The starting design is a nanobody that sits against a nucleotide-binding protein from Paracidobacterium acidisoli, using all three CDR loops and part of its framework.

Target: MSTETEKGLVIDANILIRAVFGRRVRRILETSDKAVFCCPEFCIEEARKRIPVIAERQSRDRHLSLLALDKVSLLITPVQEDFYQSLYADANARIASRDPDDWPIVATALFLNLAIWTEDLDFFGCGLPTWTTDRVEIYLRD

Starting nanobody: QVQLVETGGGLVQPGGSLRLSCTASGFGSNFLFMTWYRQAPGKQRELVAVINRDTGSTNYTDSVRGRFTISRDNTKNMVYLQMNSLKPEDTAVYYCNVQFGDSWGQGTQVTVSS

Structure prediction before any mutation:
Amino acid sequence: MSTETEKGLVIDANILIRAVFGRRVRRILETSDKAVFCCPEFCIEEARKRIPVIAERQSRDRHLSLLALDKVSLLITPVQEDFYQSLYADANARIASRDPDDWPIVATALFLNLAIWTEDLDFFGCGLPTWTTDRVEIYLRD
Amino acid sequence: QVQLVETGGGLVQPGGSLRLSCTASGFGSNFLFMTWYRQAPGKQRELVAVINRDTGSTNYTDSVRGRFTISRDNTKNMVYLQMNSLKPEDTAVYYCNVQFGDSWGQGTQVTVSS
Repeated sequence: MSTETEKGLVIDANILIRAVFGRRVRRILETSDKAVFCCPEFCIEEARKRIPVIAERQSRDRHLSLLALDKVSLLITPVQEDFYQSLYADANARIASRDPDDWPIVATALFLNLAIWTEDLDFFGCGLPTWTTDRVEIYLRD
Repeated sequence: QVQLVETGGGLVQPGGSLRLSCTASGFGSNFLFMTWYRQAPGKQRELVAVINRDTGSTNYTDSVRGRFTISRDNTKNMVYLQMNSLKPEDTAVYYCNVQFGDSWGQGTQVTVSS
């Protein structure tokens, strides 16, 4: 039997940003070749807006940091809003009391039937499996 | 490299049925989703249906829900779209896709006309 079970996770913009500036998240993304990482497409643009500010605060080259985002983004499957927008009402009901701007991540996870990888506590209790970076390698174990 | 071949299109009357097939080859192991898209003249490609190859879980756009069924045969690397109760607005070129990627086949034309 050569059939393999693929694992999948929806990530938020903060996970993208952590992958640009830190090694742990980047290593997980780069070495988890049996997993699929998705995000709402706008999360890449959100990260692109925030990275120059974070790079300046950390005395890092903003151009090189944006190039690193481009490389990290090659490991991520972006999902266009047209695919998940019909799930707004369900997603909003699950997350809006804590952070209404997070509905696209929940909607993407509902649409694709995937777990969420995030450090944001607002996702806990939304009714979808949620993994922090400390624990996500347990889920991704071969 | 990924190669996608769609078949099964044709001319059909409103209310009719068609079954589309897609053969996918040359893809790696980092892939979970297979999809059908369609593109009518002058419009952007739009998602029709998605299937998770591991769990068999499916989802559809509202315009086709209840009429179309996506399915797969992982042993043959094939995905299917059973299209029932066809309407003139379903007229389009239909494309399959792997992992929401940028690789496309030639597609298969579906025309619903009386």

Numbering runs sequentially along each chain, not by an antibody scheme. The binder's Phe33, Tyr37, Leu47, Val50, Asn59 and Phe100 cover a largely hydrophobic surface that includes target Phe83, Phe111, Leu112 and Leu114. Binder Leu32 and Asp54 meet the target's N-terminal loop around Glu6, while Leu32 and Gln99 touch its Val36. All structures and changes in binding here are computed, and none has been checked by experiment.

## Position 54 in CDR2

Binder Asp54 rests on target Thr5 and Glu6 and hydrogen-bonds to the Glu6 backbone. Does p.Asp54Glu improve binding?

Yes, predicted binding goes up, and this mutant becomes the working design. The longer side chain touches both residues without the hydrogen bond, while binder Arg53 gains a salt bridge to Glu6 that may account for the improvement.

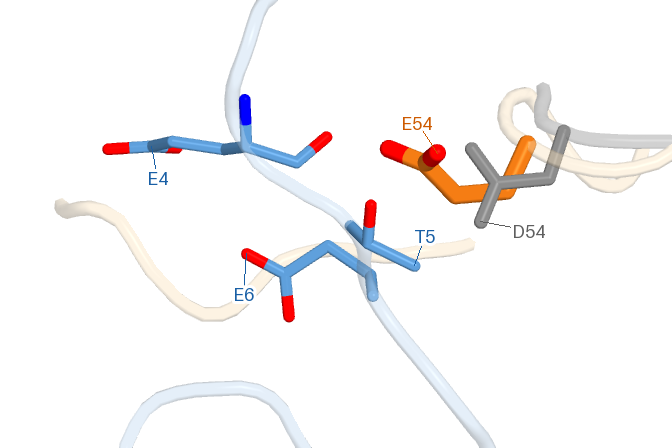
Close-up of p.Asp54Glu by target Glu4, Thr5 and Glu6, with the old side chain gray, the new one orange and target residues blue. Dashes in these pictures mark polar contacts in a single prediction; the text goes by what most predictions agree on, which may be fewer bonds.

## Position 33 in CDR1

Binder Phe33 lies against target Leu112 and Leu114. Would one expect p.Phe33Ile to bind less well than the working design?

Yes, weaker binding is expected. Isoleucine only grazes Leu112, apparently unable to cover both leucines as the ring does. The binder shifts, gaining hydrogen bonds to target Leu112 and Asn113 but losing the Arg53 salt bridge and Leu32's contact with target Val36.

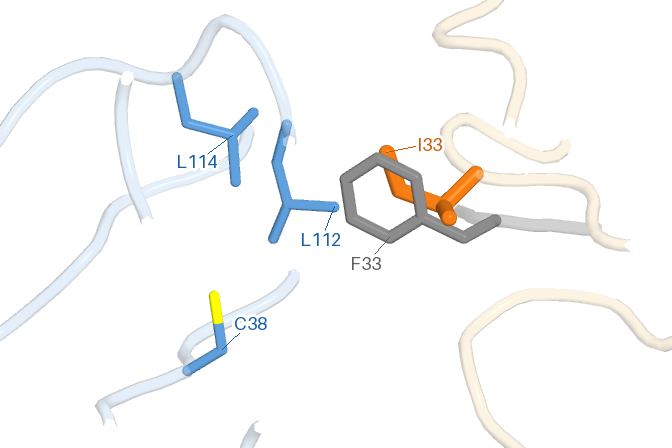
p.Phe33Ile near target Cys38, Leu112 and Leu114.

## Position 57 in CDR2

Binder Ser57 hydrogen-bonds to target Asn113. How does p.Ser57Phe affect the favorability of binding?

It goes up in the prediction, and the substitution is kept. The ring lies against target Leu112 and Asn113, and burying that surface probably outweighs losing the hydrogen bond and the Arg53 salt bridge.

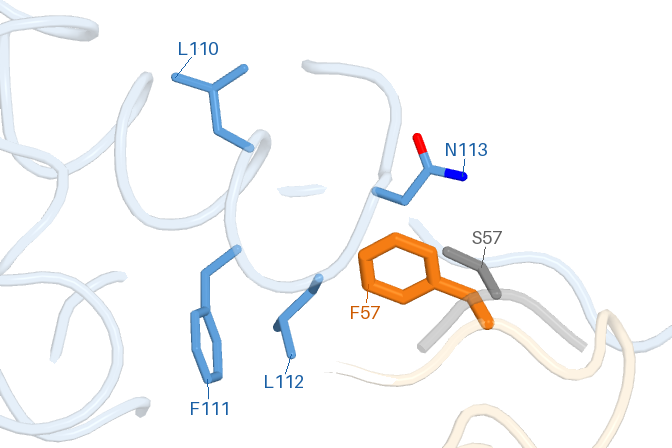
p.Ser57Phe beside target Leu110 to Asn113.

## Positions 53 and 100

Binder Arg53 now has no lasting contact, while Phe100 in CDR3 nestles against target Thr77, Val79, Phe83 and Leu112. What happens to affinity with p.Arg53His and p.Phe100Tyr together?

Predicted affinity falls sharply. His53 also makes no lasting contact, and Tyr100 trades all four partners for target Pro78. A hydroxyl may sit poorly on this greasy patch, though neither substitution can be blamed alone.

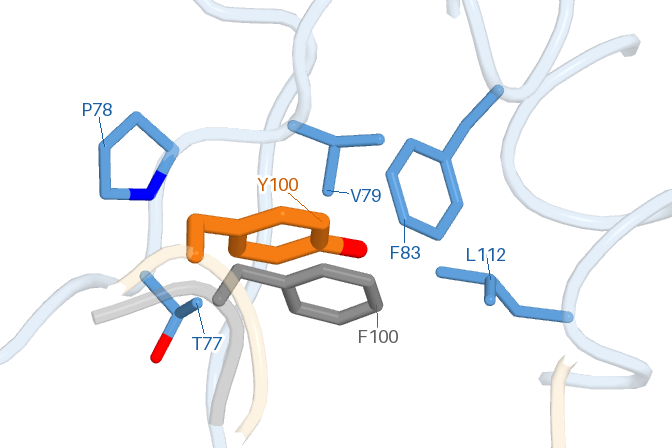
p.Phe100Tyr with target Thr77, Pro78, Val79, Phe83 and Leu112.

## Position 53 in CDR2

With binder Arg53 still holding no steady contact, does p.Arg53Gln gain or lose affinity?

It loses affinity in the model. Glutamine does not engage the target either, so the contacts offer no explanation.

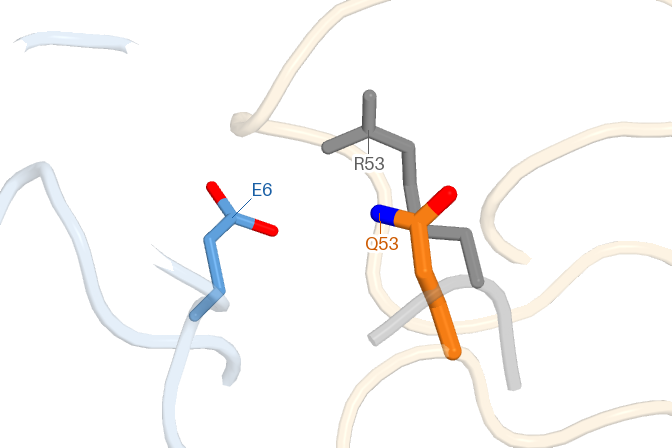
p.Arg53Gln near target Glu6.

## Tyrosine at 33

Does p.Phe33Tyr, adding a hydroxyl to the binder ring that covers target Leu112 and Leu114, improve binding?

No, it is predicted to bind worse. Tyrosine keeps both contacts and adds a hydrogen bond to the Leu112 backbone, which may not repay the cost of stripping water from the hydroxyl.

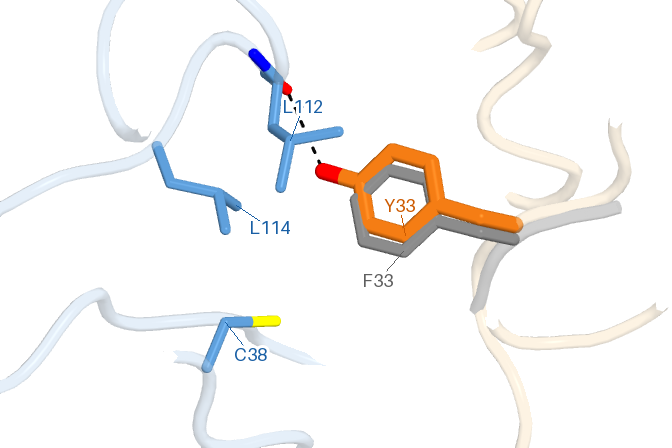
p.Phe33Tyr near target Cys38, Leu112 and Leu114.

## Position 99 in CDR3

Binder Gln99 leans on target Val36. Would one expect p.Gln99Tyr to weaken binding?

Yes, much weaker binding is expected. Tyrosine leaves Val36 and only brushes target Thr77, Pro78, Val79 and Leu112, suggesting that the bulky ring finds no snug fit.

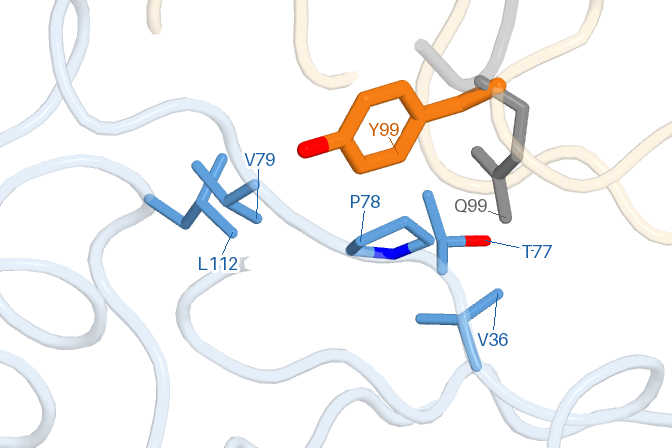
p.Gln99Tyr with target Val36, Thr77 to Val79, and Leu112.

## Position 50 in CDR2

Binder Val50 touches target Phe111. How does p.Val50Trp affect the favorability of binding?

Computed favorability drops steeply. Tryptophan reaches both Phe111 and Leu112, and CDR1 gains contacts with target Glu6 and Cys38. However, binder Phe33, Phe57 and Phe100 lose target Leu114, Leu112 and Val79, respectively, so the large ring probably crowds its neighbors out of place.

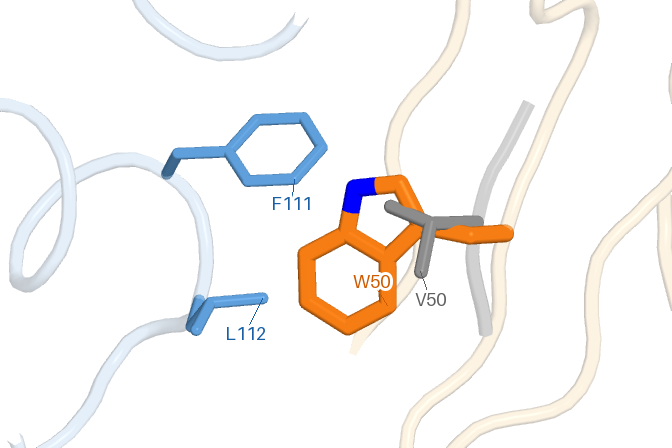
p.Val50Trp beside target Phe111 and Leu112.

## Asparagine at 57

Binder Phe57 spans target Leu112 and Asn113. What happens to affinity with p.Phe57Asn?

Predicted affinity falls. Asparagine keeps only the Asn113 contact, probably burying less surface than the ring.

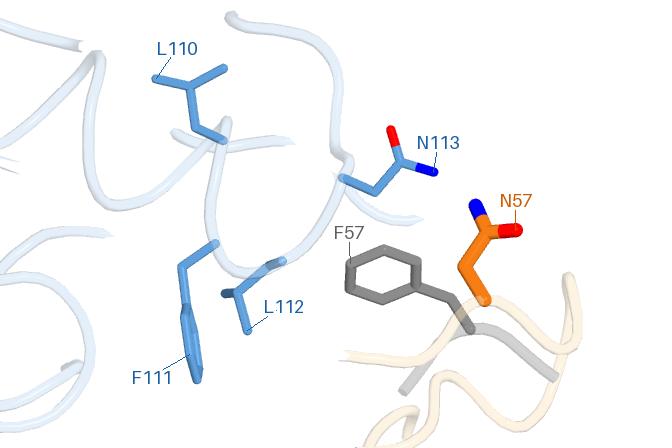
p.Phe57Asn beside target Leu110 to Asn113.

## Positions 33 and 100

Binder Phe33 covers target Leu112 and Leu114, and Phe100 meets Thr77, Val79, Phe83 and Leu112. Does combining p.Phe33Val with p.Phe100Trp gain or lose affinity?

It loses a great deal of predicted affinity. No reliable pose emerges, so new contacts cannot be read. Shrinking one hydrophobic anchor, enlarging the other, or both could be responsible.

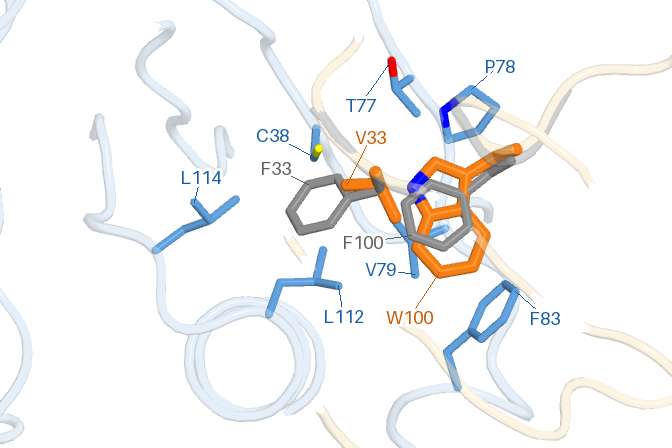
p.Phe33Val and p.Phe100Trp laid onto the earlier design's pose, with target residues including Phe83, Leu112 and Leu114.

## Valine at 100

Does p.Phe100Val, replacing the binder ring against target Thr77, Val79, Phe83 and Leu112, improve binding?

No, modelled binding is worse. Valine keeps no stable contact and seems too short to reach the patch.

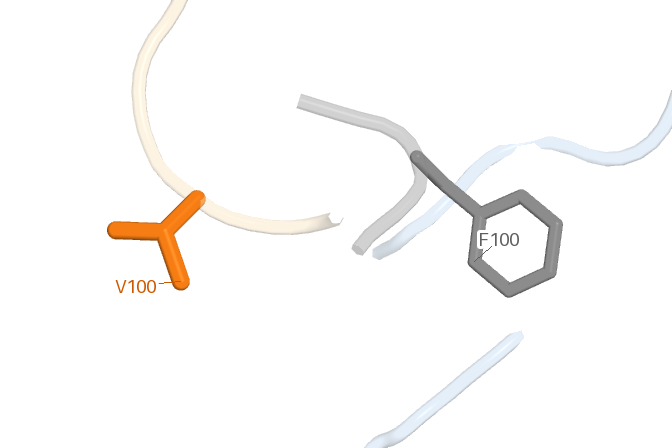
p.Phe100Val, with the old binder laid onto the new pose.

## Positions 31 and 100

Binder Phe31 in CDR1 grazes target Glu6, and Phe100 still sits against Thr77, Val79, Phe83 and Leu112. Would one expect p.Phe31Lys with p.Phe100Leu to weaken binding?

No, better binding is expected, and both enter the working design. Lys31 hydrogen-bonds to Glu6 through its backbone, and Leu100 retains Thr77 and Phe83. Binder Thr35 gains target Phe83, and Val50 gains Leu112. Leucine may let the surfaces settle closer, and lysine may suit the acidic loop, but their shares cannot be separated.

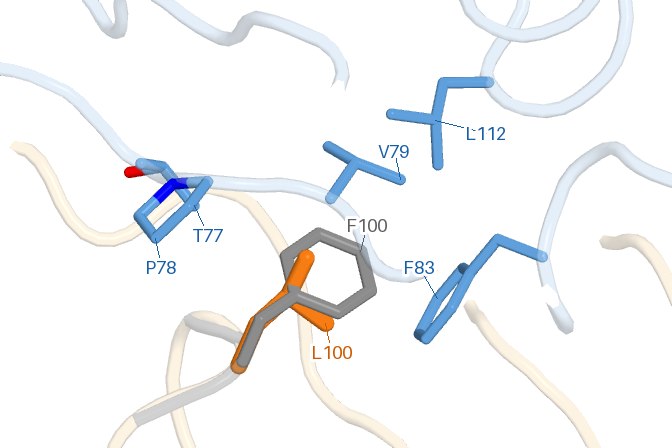
p.Phe100Leu with target Thr77, Pro78, Val79, Phe83 and Leu112.

## Positions 28 and 53

Binder Gly28 in CDR1 has no lasting contact, and Arg53 now brushes target Glu6. How do p.Gly28Phe and p.Arg53Gln together affect the favorability of binding?

Predicted favorability goes up, and both are kept. Phe28 makes no steady contact and Gln53 only skims target Thr5, but the binder shifts. Its Asn30 now bonds backbone to backbone with Glu6, Leu32's backbone also bonds to Glu6, and Asn52 bonds to the target's Leu112 backbone. Binder Thr35 and Glu54 lose target Phe83 and Thr5, respectively. The benefit may be indirect, and since p.Arg53Gln alone fared worse in an earlier design, context seems to matter.

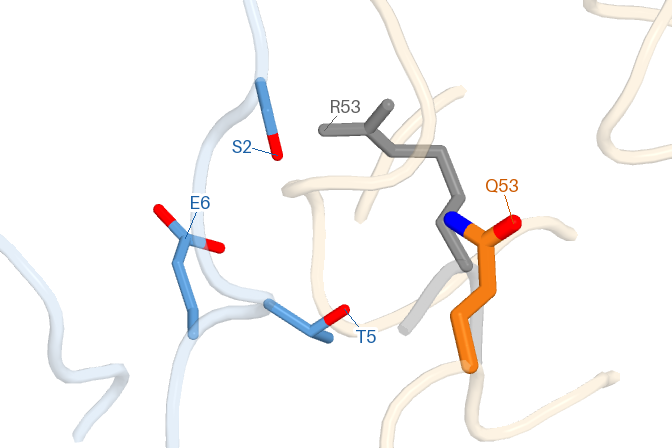
p.Arg53Gln near target Ser2, Thr5 and Glu6.

## Threonine at 57

Binder Phe57 now rests only on target Asn113. What happens to affinity with p.Phe57Thr?

Computed affinity falls. Threonine touches and hydrogen-bonds to Asn113, while binder Glu54 trades target Lys7 for Thr5. As with serine, a hydrogen bond seems a poor substitute for a ring's broad face.

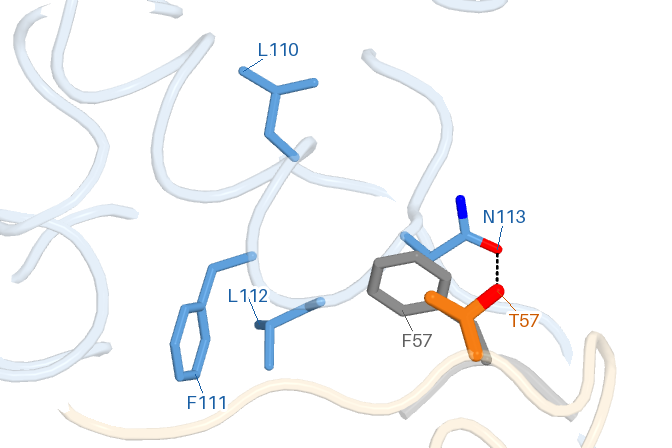
p.Phe57Thr beside target Leu110 to Asn113.

## Position 30 in CDR1

Binder Asn30 touches target Thr3 and bonds backbone to backbone with Glu6. Does p.Asn30Tyr gain or lose affinity?

Neither; predicted affinity is about the same, and Asn30 stays. Tyrosine preserves the backbone bond, lies along target Met1 to Glu4 and hydrogen-bonds to the Ser2 backbone. Chain ends are often mobile, which may make these additions worth little.

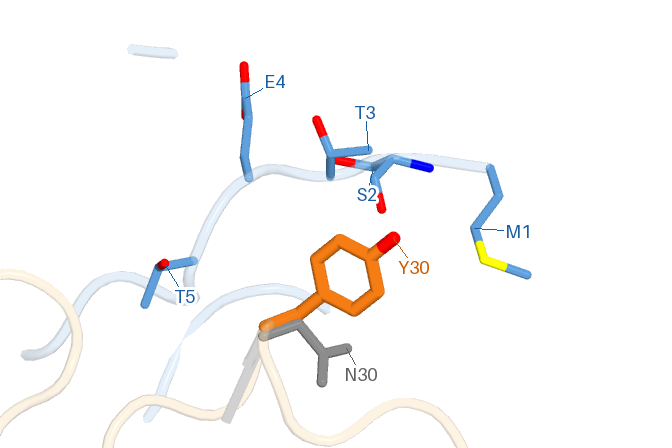
p.Asn30Tyr alongside target Met1 to Thr5.

## Leucine at 33

Binder Phe33 still covers target Leu112 and Leu114. Does p.Phe33Leu improve binding?

No, predicted binding is far worse, with no trustworthy pose. Taken with isoleucine and tyrosine, this suggests that the site favors a flat, wholly nonpolar ring.

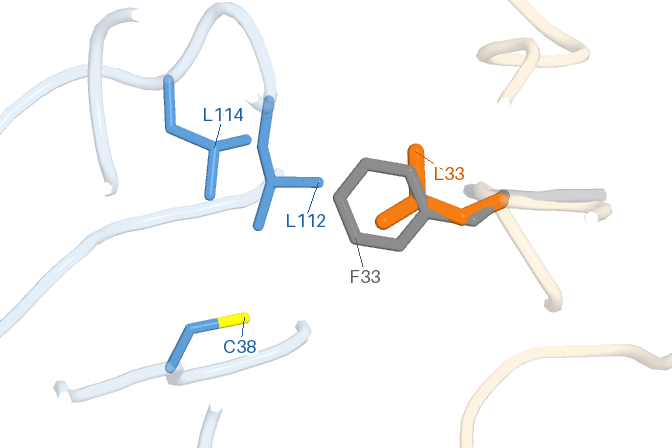
p.Phe33Leu laid onto the earlier design's pose, near target Cys38, Leu112 and Leu114.

## Histidine at 57

Would one expect p.Phe57His, changing the binder ring against target Asn113, to weaken binding?

No, comparable binding is expected, and Phe57 stays. Histidine keeps the Asn113 contact, and binder Glu54 regains target Thr5. Ring shape appears to count for more here than hydrophobicity.

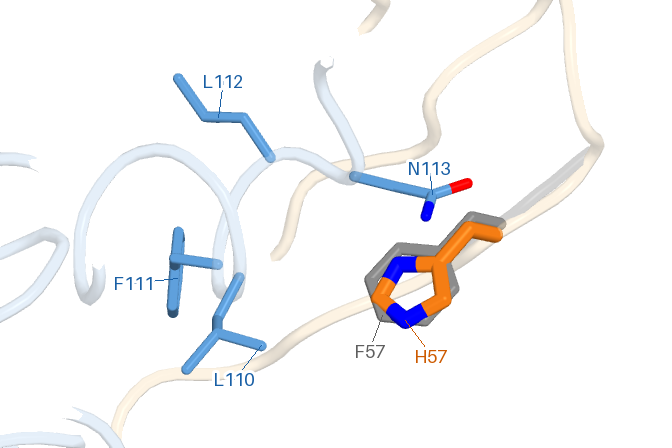
p.Phe57His beside target Leu110 to Asn113.

## Asparagine at 99

Binder Gln99 now hydrogen-bonds to target Glu6. How does p.Gln99Asn affect the favorability of binding?

It goes up in the prediction, and the substitution is kept. Asparagine makes the same bond, so the contacts do not explain the gain, though a shorter side chain may lose less freedom on binding.

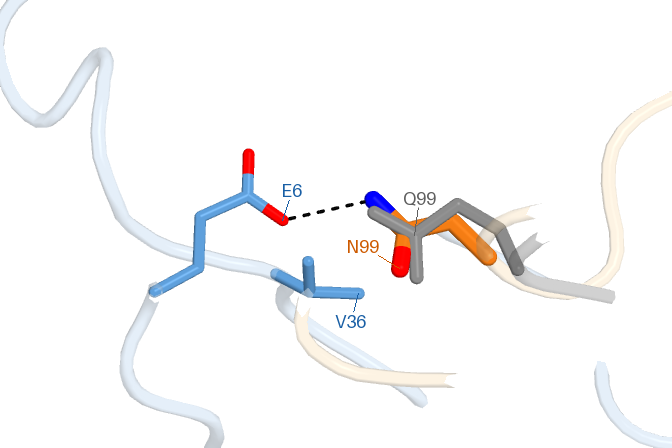
p.Gln99Asn near target Glu6 and Val36.

## What the target favors

The best design overall carries p.Gly28Phe, p.Phe31Lys, p.Arg53Gln, p.Asp54Glu, p.Ser57Phe, p.Gln99Asn and p.Phe100Leu. It is predicted to bind far better than the start, with a confidently modelled interface.

Final nanobody: QVQLVETGGGLVQPGGSLRLSCTASGFFSNKLFMTWYRQAPGKQRELVAVINQETGFTNYTDSVRGRFTISRDNTKNMVYLQMNSLKPEDTAVYYCNVNLGDSWGQGTQVTVSS

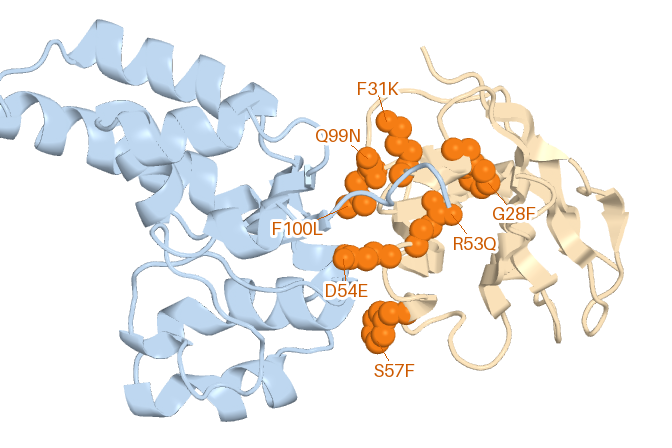
The whole final complex, with the target pale blue, the binder pale orange and side chains that differ from the start as orange spheres.

The predictions favor a hydrophobic center with polar contacts around it. Binder Phe33 covers target Leu112 and Leu114, and a compact Val50 meets Phe111 and Leu112. Framework Tyr37 and Leu47 join Leu100 on target Phe83, where position 100 seems to need a nonpolar side chain longer than valine. Position 57 favors a ring, phenylalanine or histidine, against target Asn113, while binder Asn52, Thr55 and Asn59 hydrogen-bond along target Phe111 to Asn113.

At the N-terminal loop, target Glu6 takes backbone hydrogen bonds from binder positions 30 and 32, a salt bridge from Lys31 and a hydrogen bond from the short amide of Asn99. Binder Glu54 pairs with target Lys7.

The predictions argue against replacing Phe33, putting bulky rings at 50 or 99, and using small polar residues at 57. Extra contacts with the target's N-terminal tip bring no clear predicted gain, and an added hydrogen bond does not reliably make up for lost packing.